An arginine on a helix of the target, a RelE/ParE family toxin of a type II toxin-antitoxin system from Gammaproteobacteria, faces the sheet of a 71-residue minibinder. Acidic residues flank it, and an exposed target strand runs nearby.

Target sequence: MSHAIEFVETPLFSSQREELITDEEFRDLQTDIIKNPEVGKLIKGTGGLRKVRLATENGGKSGGYRIIYLYVLPDTVYLILAYKKGRKDSLTDSEKNQLKSFSSELIKKHRSREQETREMLKKKRDKNEYF

Starting binder: MDLETERVYLWILDKNGKIWYEVRIYDDGRRINGMFKNKKDLLEWLKKIKPRFSPEYKKDFDEAIKELEKQ

The predicted pose of the binder on its target:
Amino acid sequence: MSHAIEFVETPLFSSQREELITDEEFRDLQTDIIKNPEVGKLIKGTGGLRKVRLATENGGKSGGYRIIYLYVLPDTVYLILAYKKGRKDSLTDSEKNQLKSFSSELIKKHRSREQETREMLKKKRDKNEYF
Amino acid sequence: MDLETERVYLWILDKNGKIWYEVRIYDDGRRINGMFKNKKDLLEWLKKIKPRFSPEYKKDFDEAIKELEKQ
Repeated sequence: MSHAIEFVETPLFSSQREELITDEEFRDLQTDIIKNPEVGKLIKGTGGLRKVRLATENGGKSGGYRIIYLYVLPDTVYLILAYKKGRKDSLTDSEKNQLKSFSSELIKKHRSREQETREMLKKKRDKNEYF
Repeated sequence: MDLETERVYLWILDKNGKIWYEVRIYDDGRRINGMFKNKKDLLEWLKKIKPRFSPEYKKDFDEAIKELEKQ
């Protein structure tokens, strides 16, 4: 399989993007991350979260949205938050601590999911591919 | 081609002059998305993740896989 990326939205991200972001802008985000999953800058103190700017169709280079995401190697990106530039300039230390706790839980759930998937794929192969 | 089942949505779209296969899956309040440059990668991915889902969802996956294989 080539470098396909699975994007998993949190419920909060889904609500925010439906309100703020067009489908075309969201596709731009996805293609940018597929090209380079580490395109977003690491946010210190958050357990690996990254921030990337997403240009608006109407806002030009300096306008747009901030997207917070977690890249879990090799092929999964969790989309966590979206917010419009100008509503929030930076994260507070308290917000970073909350995000760190959240990212730790995401990594734990991701590892459990990947183990279950490997076990299910192993059973499918052993049972001659009928699932 | 556009395919919409209860839980699996699949589109072929033109993005910047290139063909993309876009998929969206709704699972227990979450959305799982993918964008693929070719049908083969999308098919392999759908088959890989299908076992994660309860039997009710597998019908939707099978319908999407069958439709892609016709293309």

All structures here are predicted, and each effect comes from a computed assessment of the interface, not from measurement.

That arginine, R27, lies against binder L13, K15 and M35 and forms a salt bridge with binder E22. The binder's fourth strand pairs with the target strand through backbone hydrogen bonds to F7 and E9, while its helix reaches target R113 and M120. Each mutant is built on the baseline, the best design so far, and compared with it. All mutations are in the binder.

M35F/E44D is expected to hurt binding. On the fourth strand, M35 lies against target R27, Q30 and T31, whereas phenylalanine touches Q30 and I34. A rigid ring may follow this helical surface less well than flexible methionine. Binder position 44 has no steady contact in either form, though its effect is not separated.

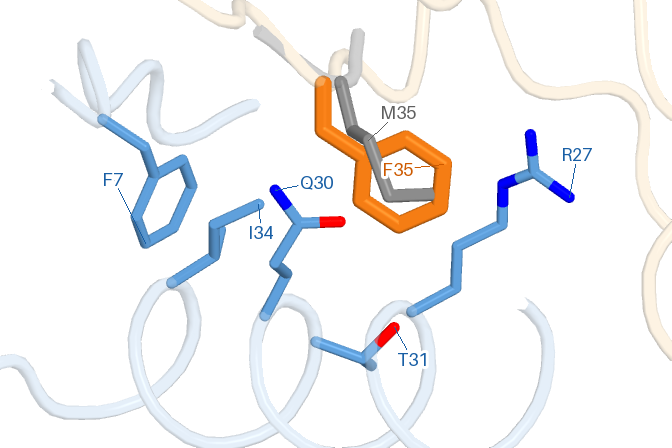
M35F beside target F7, R27, Q30, T31 and I34, with the old side chain gray, the new one orange and target residues blue. Only one of the repeated predictions is pictured each time, with dashes for its possible hydrogen bonds; the text goes by what most predictions agree on, which may be fewer bonds.

With W20F/E44K, predicted affinity decreases. W20, on the binder's third strand, rests on target T31, but the smaller phenylalanine finds no steady partner, and position 44 still has none. The binder shifts, and its N33 loses a hydrogen bond to target E9. Tryptophan's reach may help hold the sheet in place.

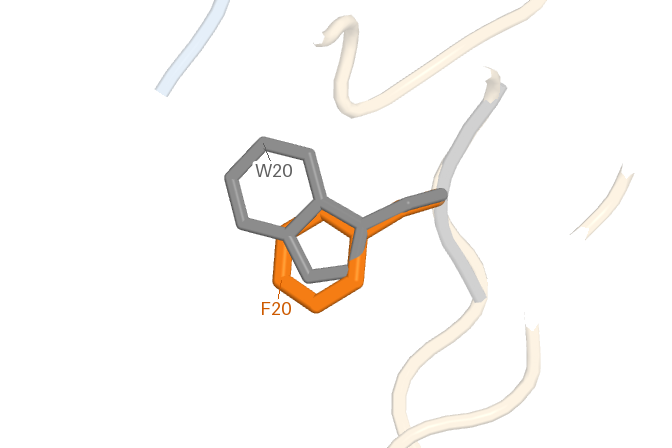
W20F, with the old binder laid onto the new pose and no target residue near enough to draw.

D41N/E44M leaves predicted affinity about the same. On the binder helix, D41 only grazes target S2, while asparagine forms a hydrogen bond to it; methionine at 44 stays out of the interface. An exposed hydrogen bond competes with water, which may explain the lack of benefit. Neither mutation is kept.

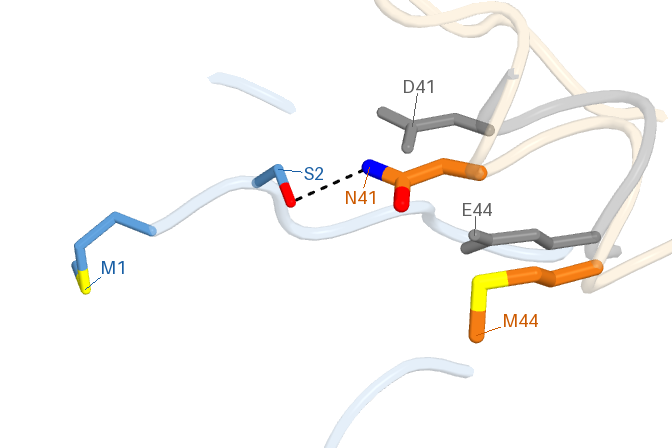
D41N and E44M, with target M1 and S2.

I32K/N33R is expected to be a much weaker binder. In the baseline's fourth strand, I32 leans on target E6, and N33 hydrogen-bonds to target E9 and the F7 backbone. The mutant cannot be placed reliably, so its contacts are unknown. Long, charged side chains may disturb the strand pairing despite the acidic residues opposite.

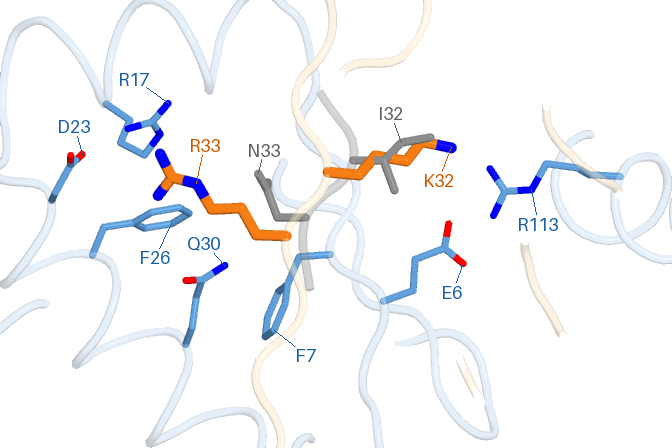
I32K and N33R among target E6, F7, R17, D23, F26, Q30 and R113.

Predicted affinity is also far lower for I32D/R52M. Both original residues meet target E6, I32 through packing and R52, from the helix, through a salt bridge. No dependable arrangement emerges for the mutant. Placing a negative charge beside E6 while removing its positive partner is a plausible cause.

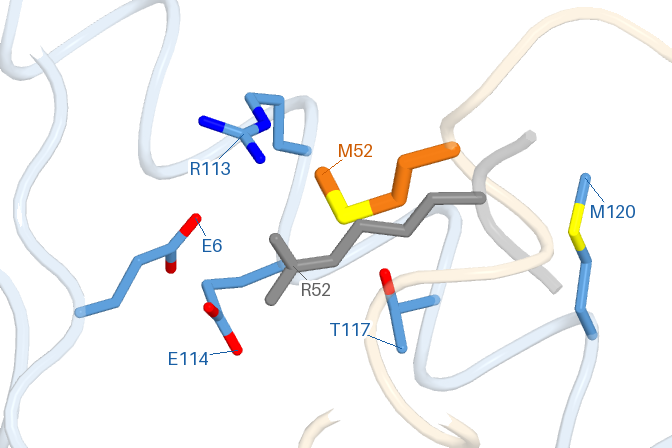
R52M with target E6, R113, E114, T117 and M120.

R52E on its own lowers predicted affinity. Binder R52 sits close to the like charge of target R113, so reversing it might seem attractive. Glutamate, however, gives up the bridge to target E6 and only brushes T117. The binder shifts, and its R30 pairs with E6 instead. The original bridge apparently outweighs the neighboring repulsion.

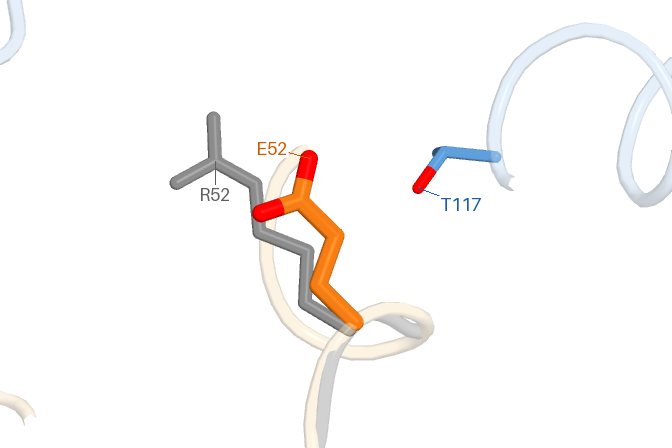
R52E near target T117, with the old binder superimposed on the new pose.

R24Y is expected to hurt greatly. From the third strand, binder R24 bridges to target D23, despite the positive R17 and R27 nearby. With tyrosine, the binder's position becomes uncertain. A neutral, bulky ring cannot replace the salt bridge and may fit poorly in this charged patch.

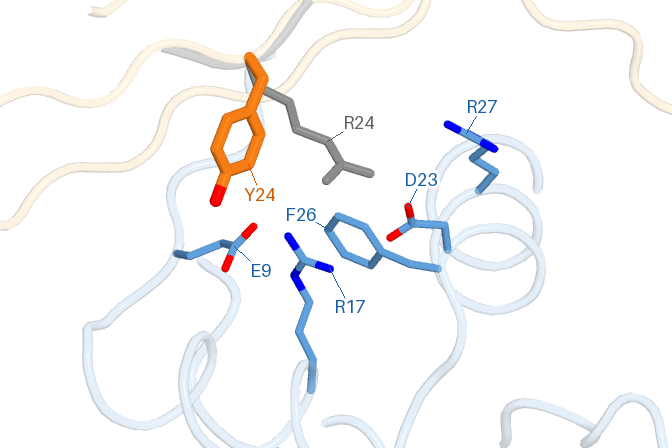
R24Y, laid onto the earlier design's pose, with target E9, R17, D23, F26 and R27.

With K18E/F36W, predicted affinity increases, and this mutant becomes the baseline. Position 18, on the third strand, has no steady contact before or after. On the fourth strand, tryptophan lies against target A4 as phenylalanine did. Elsewhere, binder W45 gains a hydrogen bond to target E6. That bond may contribute, but the contacts do not reveal which mutation is responsible.

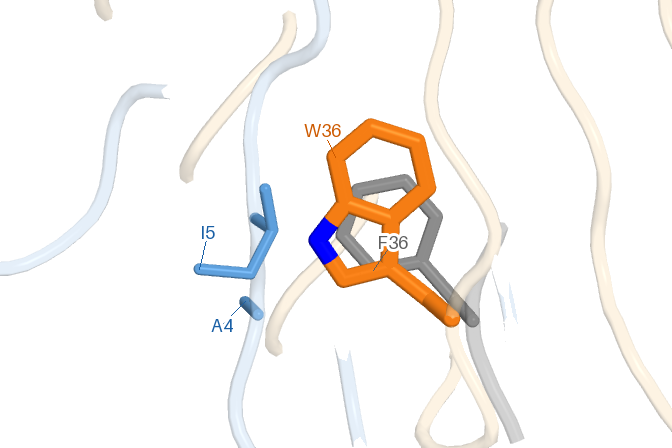
F36W beside target A4 and I5.

K15Q/W20Y sharply decreases predicted affinity. In this baseline, K15 on the second strand bridges to target D28, and both K15 and W20 touch target T31. The mutant has no trustworthy placement. Glutamine removes the charge and tyrosine shrinks the aromatic surface, either of which could loosen the hold on the target helix.

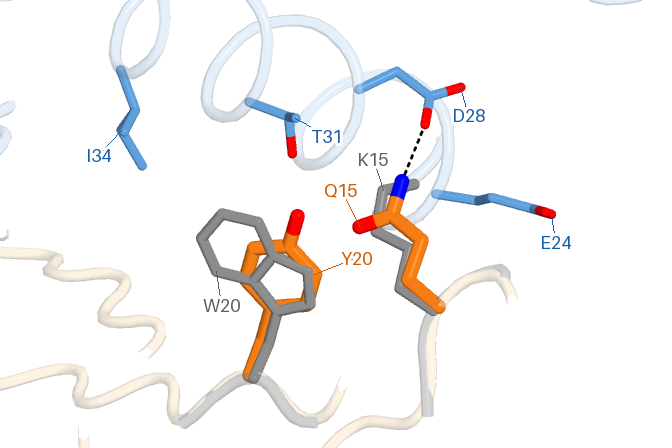
K15Q and W20Y with target E24, D28, T31 and I34.

For L13E, predicted affinity is much lower. Binder L13, on the second strand, packs against target R27. Although glutamate could in principle pair with arginine, the modelled complex is too uncertain to show such a pair. Arginine also offers a hydrocarbon stem and a flat face, and nonpolar packing seems to be what suits this position.

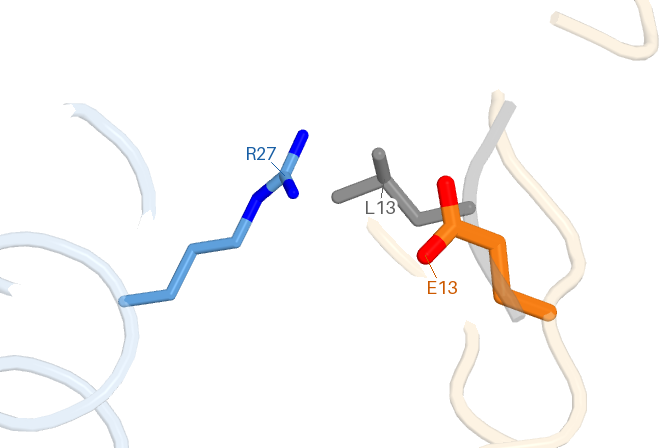
L13E next to target R27.

K15D/P51K is expected to bind far more weakly, and no reliable contacts can be assigned. Aspartate would confront target D28 with a like charge where lysine made a salt bridge. On the binder helix, lysine replaces a compact proline that rests on target M120. Either change could account for the loss.

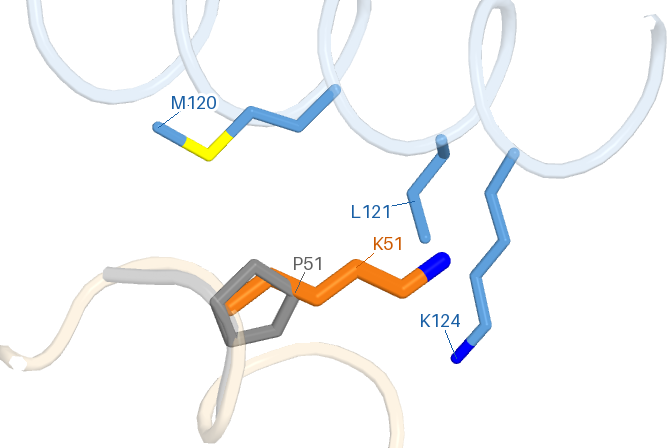
P51K, laid onto the earlier design's pose, with target M120, L121 and K124.

W36A is expected to help greatly, and it joins K18E in the baseline. Alanine still touches target A4, and the differences appear across the sheet. Binder W11 now meets target R27, W20 reaches target I34, and binder E18 forms a salt bridge with target K35. Some packing by binder E22 and M35 is lost. Removing bulk probably lets the sheet settle more favorably against the target.

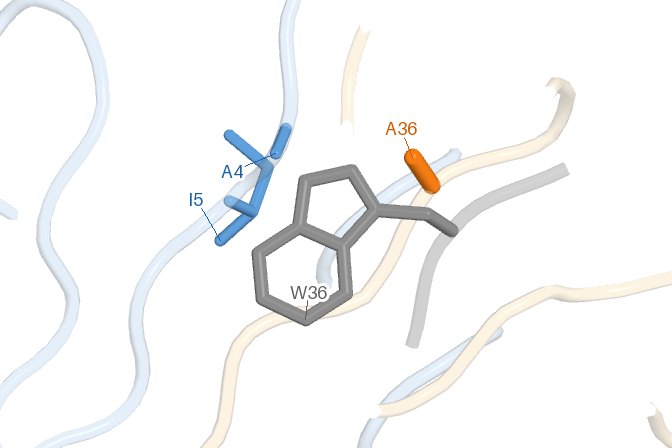
W36A beside target A4 and I5.

Predicted affinity is lower with N16R. The original loop asparagine has no steady contact, whereas arginine hydrogen-bonds to target T31 and bridges to target D32. Binder D41 meanwhile loses its packing against target S2. These contacts do not readily explain the decline, and they show that an added salt bridge need not improve a design.

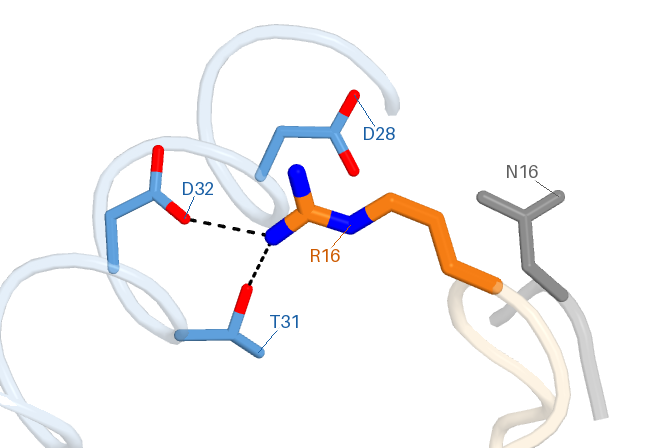
N16R with target D28, T31 and D32.

P51I brings a large decrease in predicted affinity. Proline nestles against target M120 and L121, but isoleucine scarcely reaches L121. The binder shifts, and its L13 and K15 lose their packing on target R27. Proline's shape or backbone constraint seems to matter more than hydrophobicity alone, with consequences across the interface.

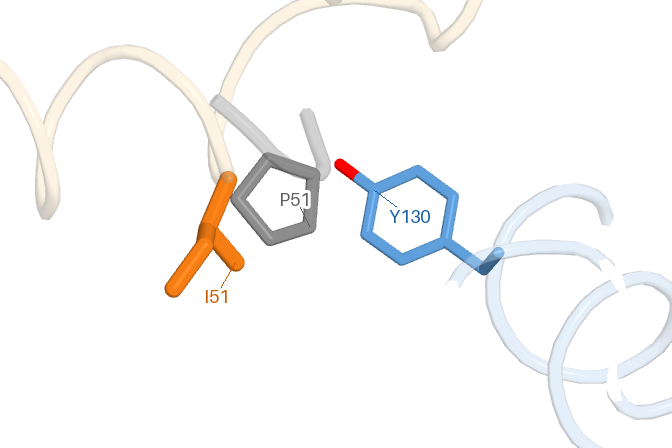
P51I and target Y130, with the old binder laid onto the new pose.

N16R/I49K is expected to be a far weaker binder. Arginine at 16 now bridges to target D28 but approaches the positive target K35. On the helix, I49 only skims target E6, while lysine forms a salt bridge with it. However, binder R52 loses its own bridge to E6, K48 its bridge to target D75, and P51 its contact with target M120. The new pairings may come at the cost of better ones.

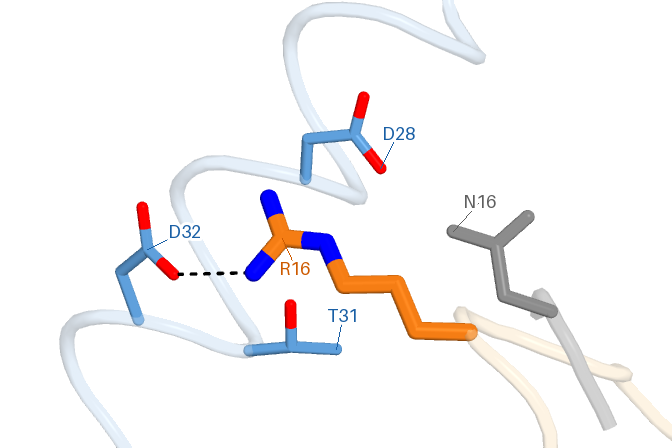
N16R in the double mutant, with target D28, T31 and D32.

With W20I/D41T, predicted affinity falls steeply. Isoleucine keeps none of tryptophan's packing on target T31 and I34. Binder D41 in this baseline lies against target S2 and H3 and hydrogen-bonds to the H3 backbone, whereas threonine makes only glancing contact. The binder shifts, perhaps because separate supports weaken together.

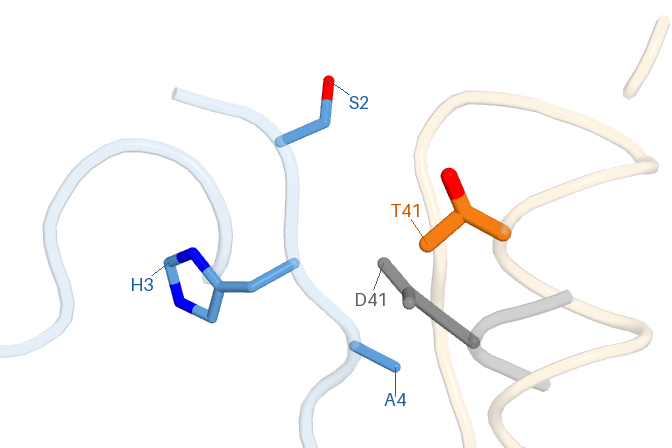
D41T beside target S2, H3 and A4.

A36F, which restores the starting residue, is expected to hurt greatly. Contact with target A4 persists, but binder W11 leaves target R27, binder E18 loses its bridge to target K35, and binder M35 loses a backbone hydrogen bond to target I5. This largely mirrors W36A and suggests that a ring here obstructs fuller strand pairing.

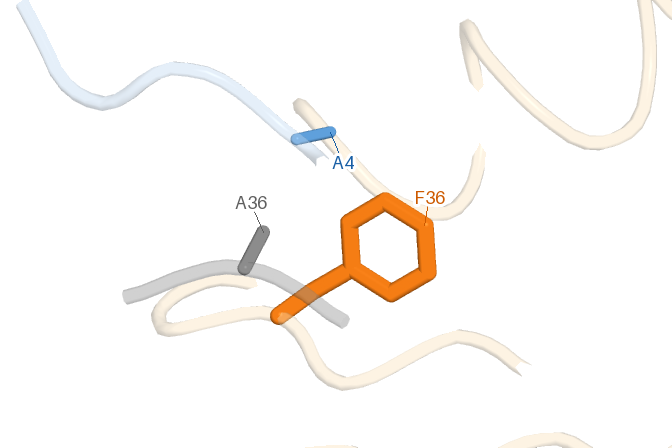
A36F next to target A4.

Predicted affinity is essentially unchanged by I12V. Neither side chain at this second-strand position makes steady target contact, so trimming it probably leaves the interface undisturbed. The baseline keeps isoleucine.

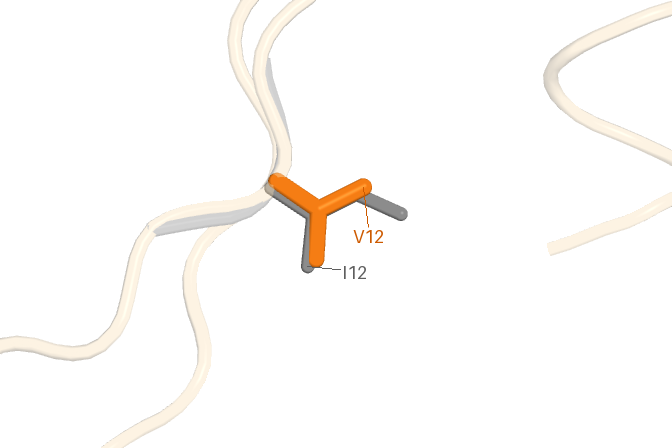
I12V, with no target residue close enough to draw.

The best design overall carries K18E/F36A relative to the start and is expected to be a much stronger binder.

Final binder: MDLETERVYLWILDKNGEIWYEVRIYDDGRRINGMAKNKKDLLEWLKKIKPRFSPEYKKDFDEAIKELEKQ

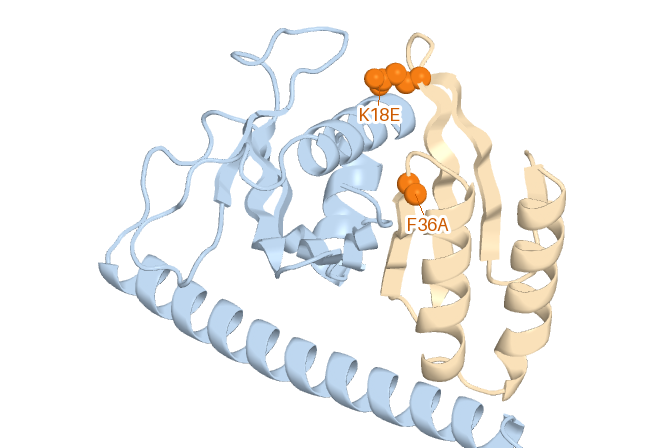
The final complex, with the target pale blue, the binder pale orange and side chains that differ from the start as orange spheres.

Against this target, the predictions favor a binder whose fourth strand pairs along the target strand, with R31, N33 and M35 bonding to the backbones of target E9, F7 and I5. A small side chain at binder position 36, opposite target A4, appears to make room for that pairing. Across the sheet, they favor nonpolar L13 against target R27 and positive R24 opposite target D23. Evidence from paired mutations also supports keeping K15 opposite target D28, the broad ring of W20 over target T31 and I34, and I32, N33 and flexible M35 on the pairing strand. Binder E18 complements target K35, though its own contribution is not isolated.

On the binder helix, the predictions prefer compact P51 against target M120 and L121, and positive R52 paired with target E6. They disfavor aromatic bulk at binder position 36, acidic side chains at 13 or 52, arginine at 16, and new charge pairs that displace existing ones.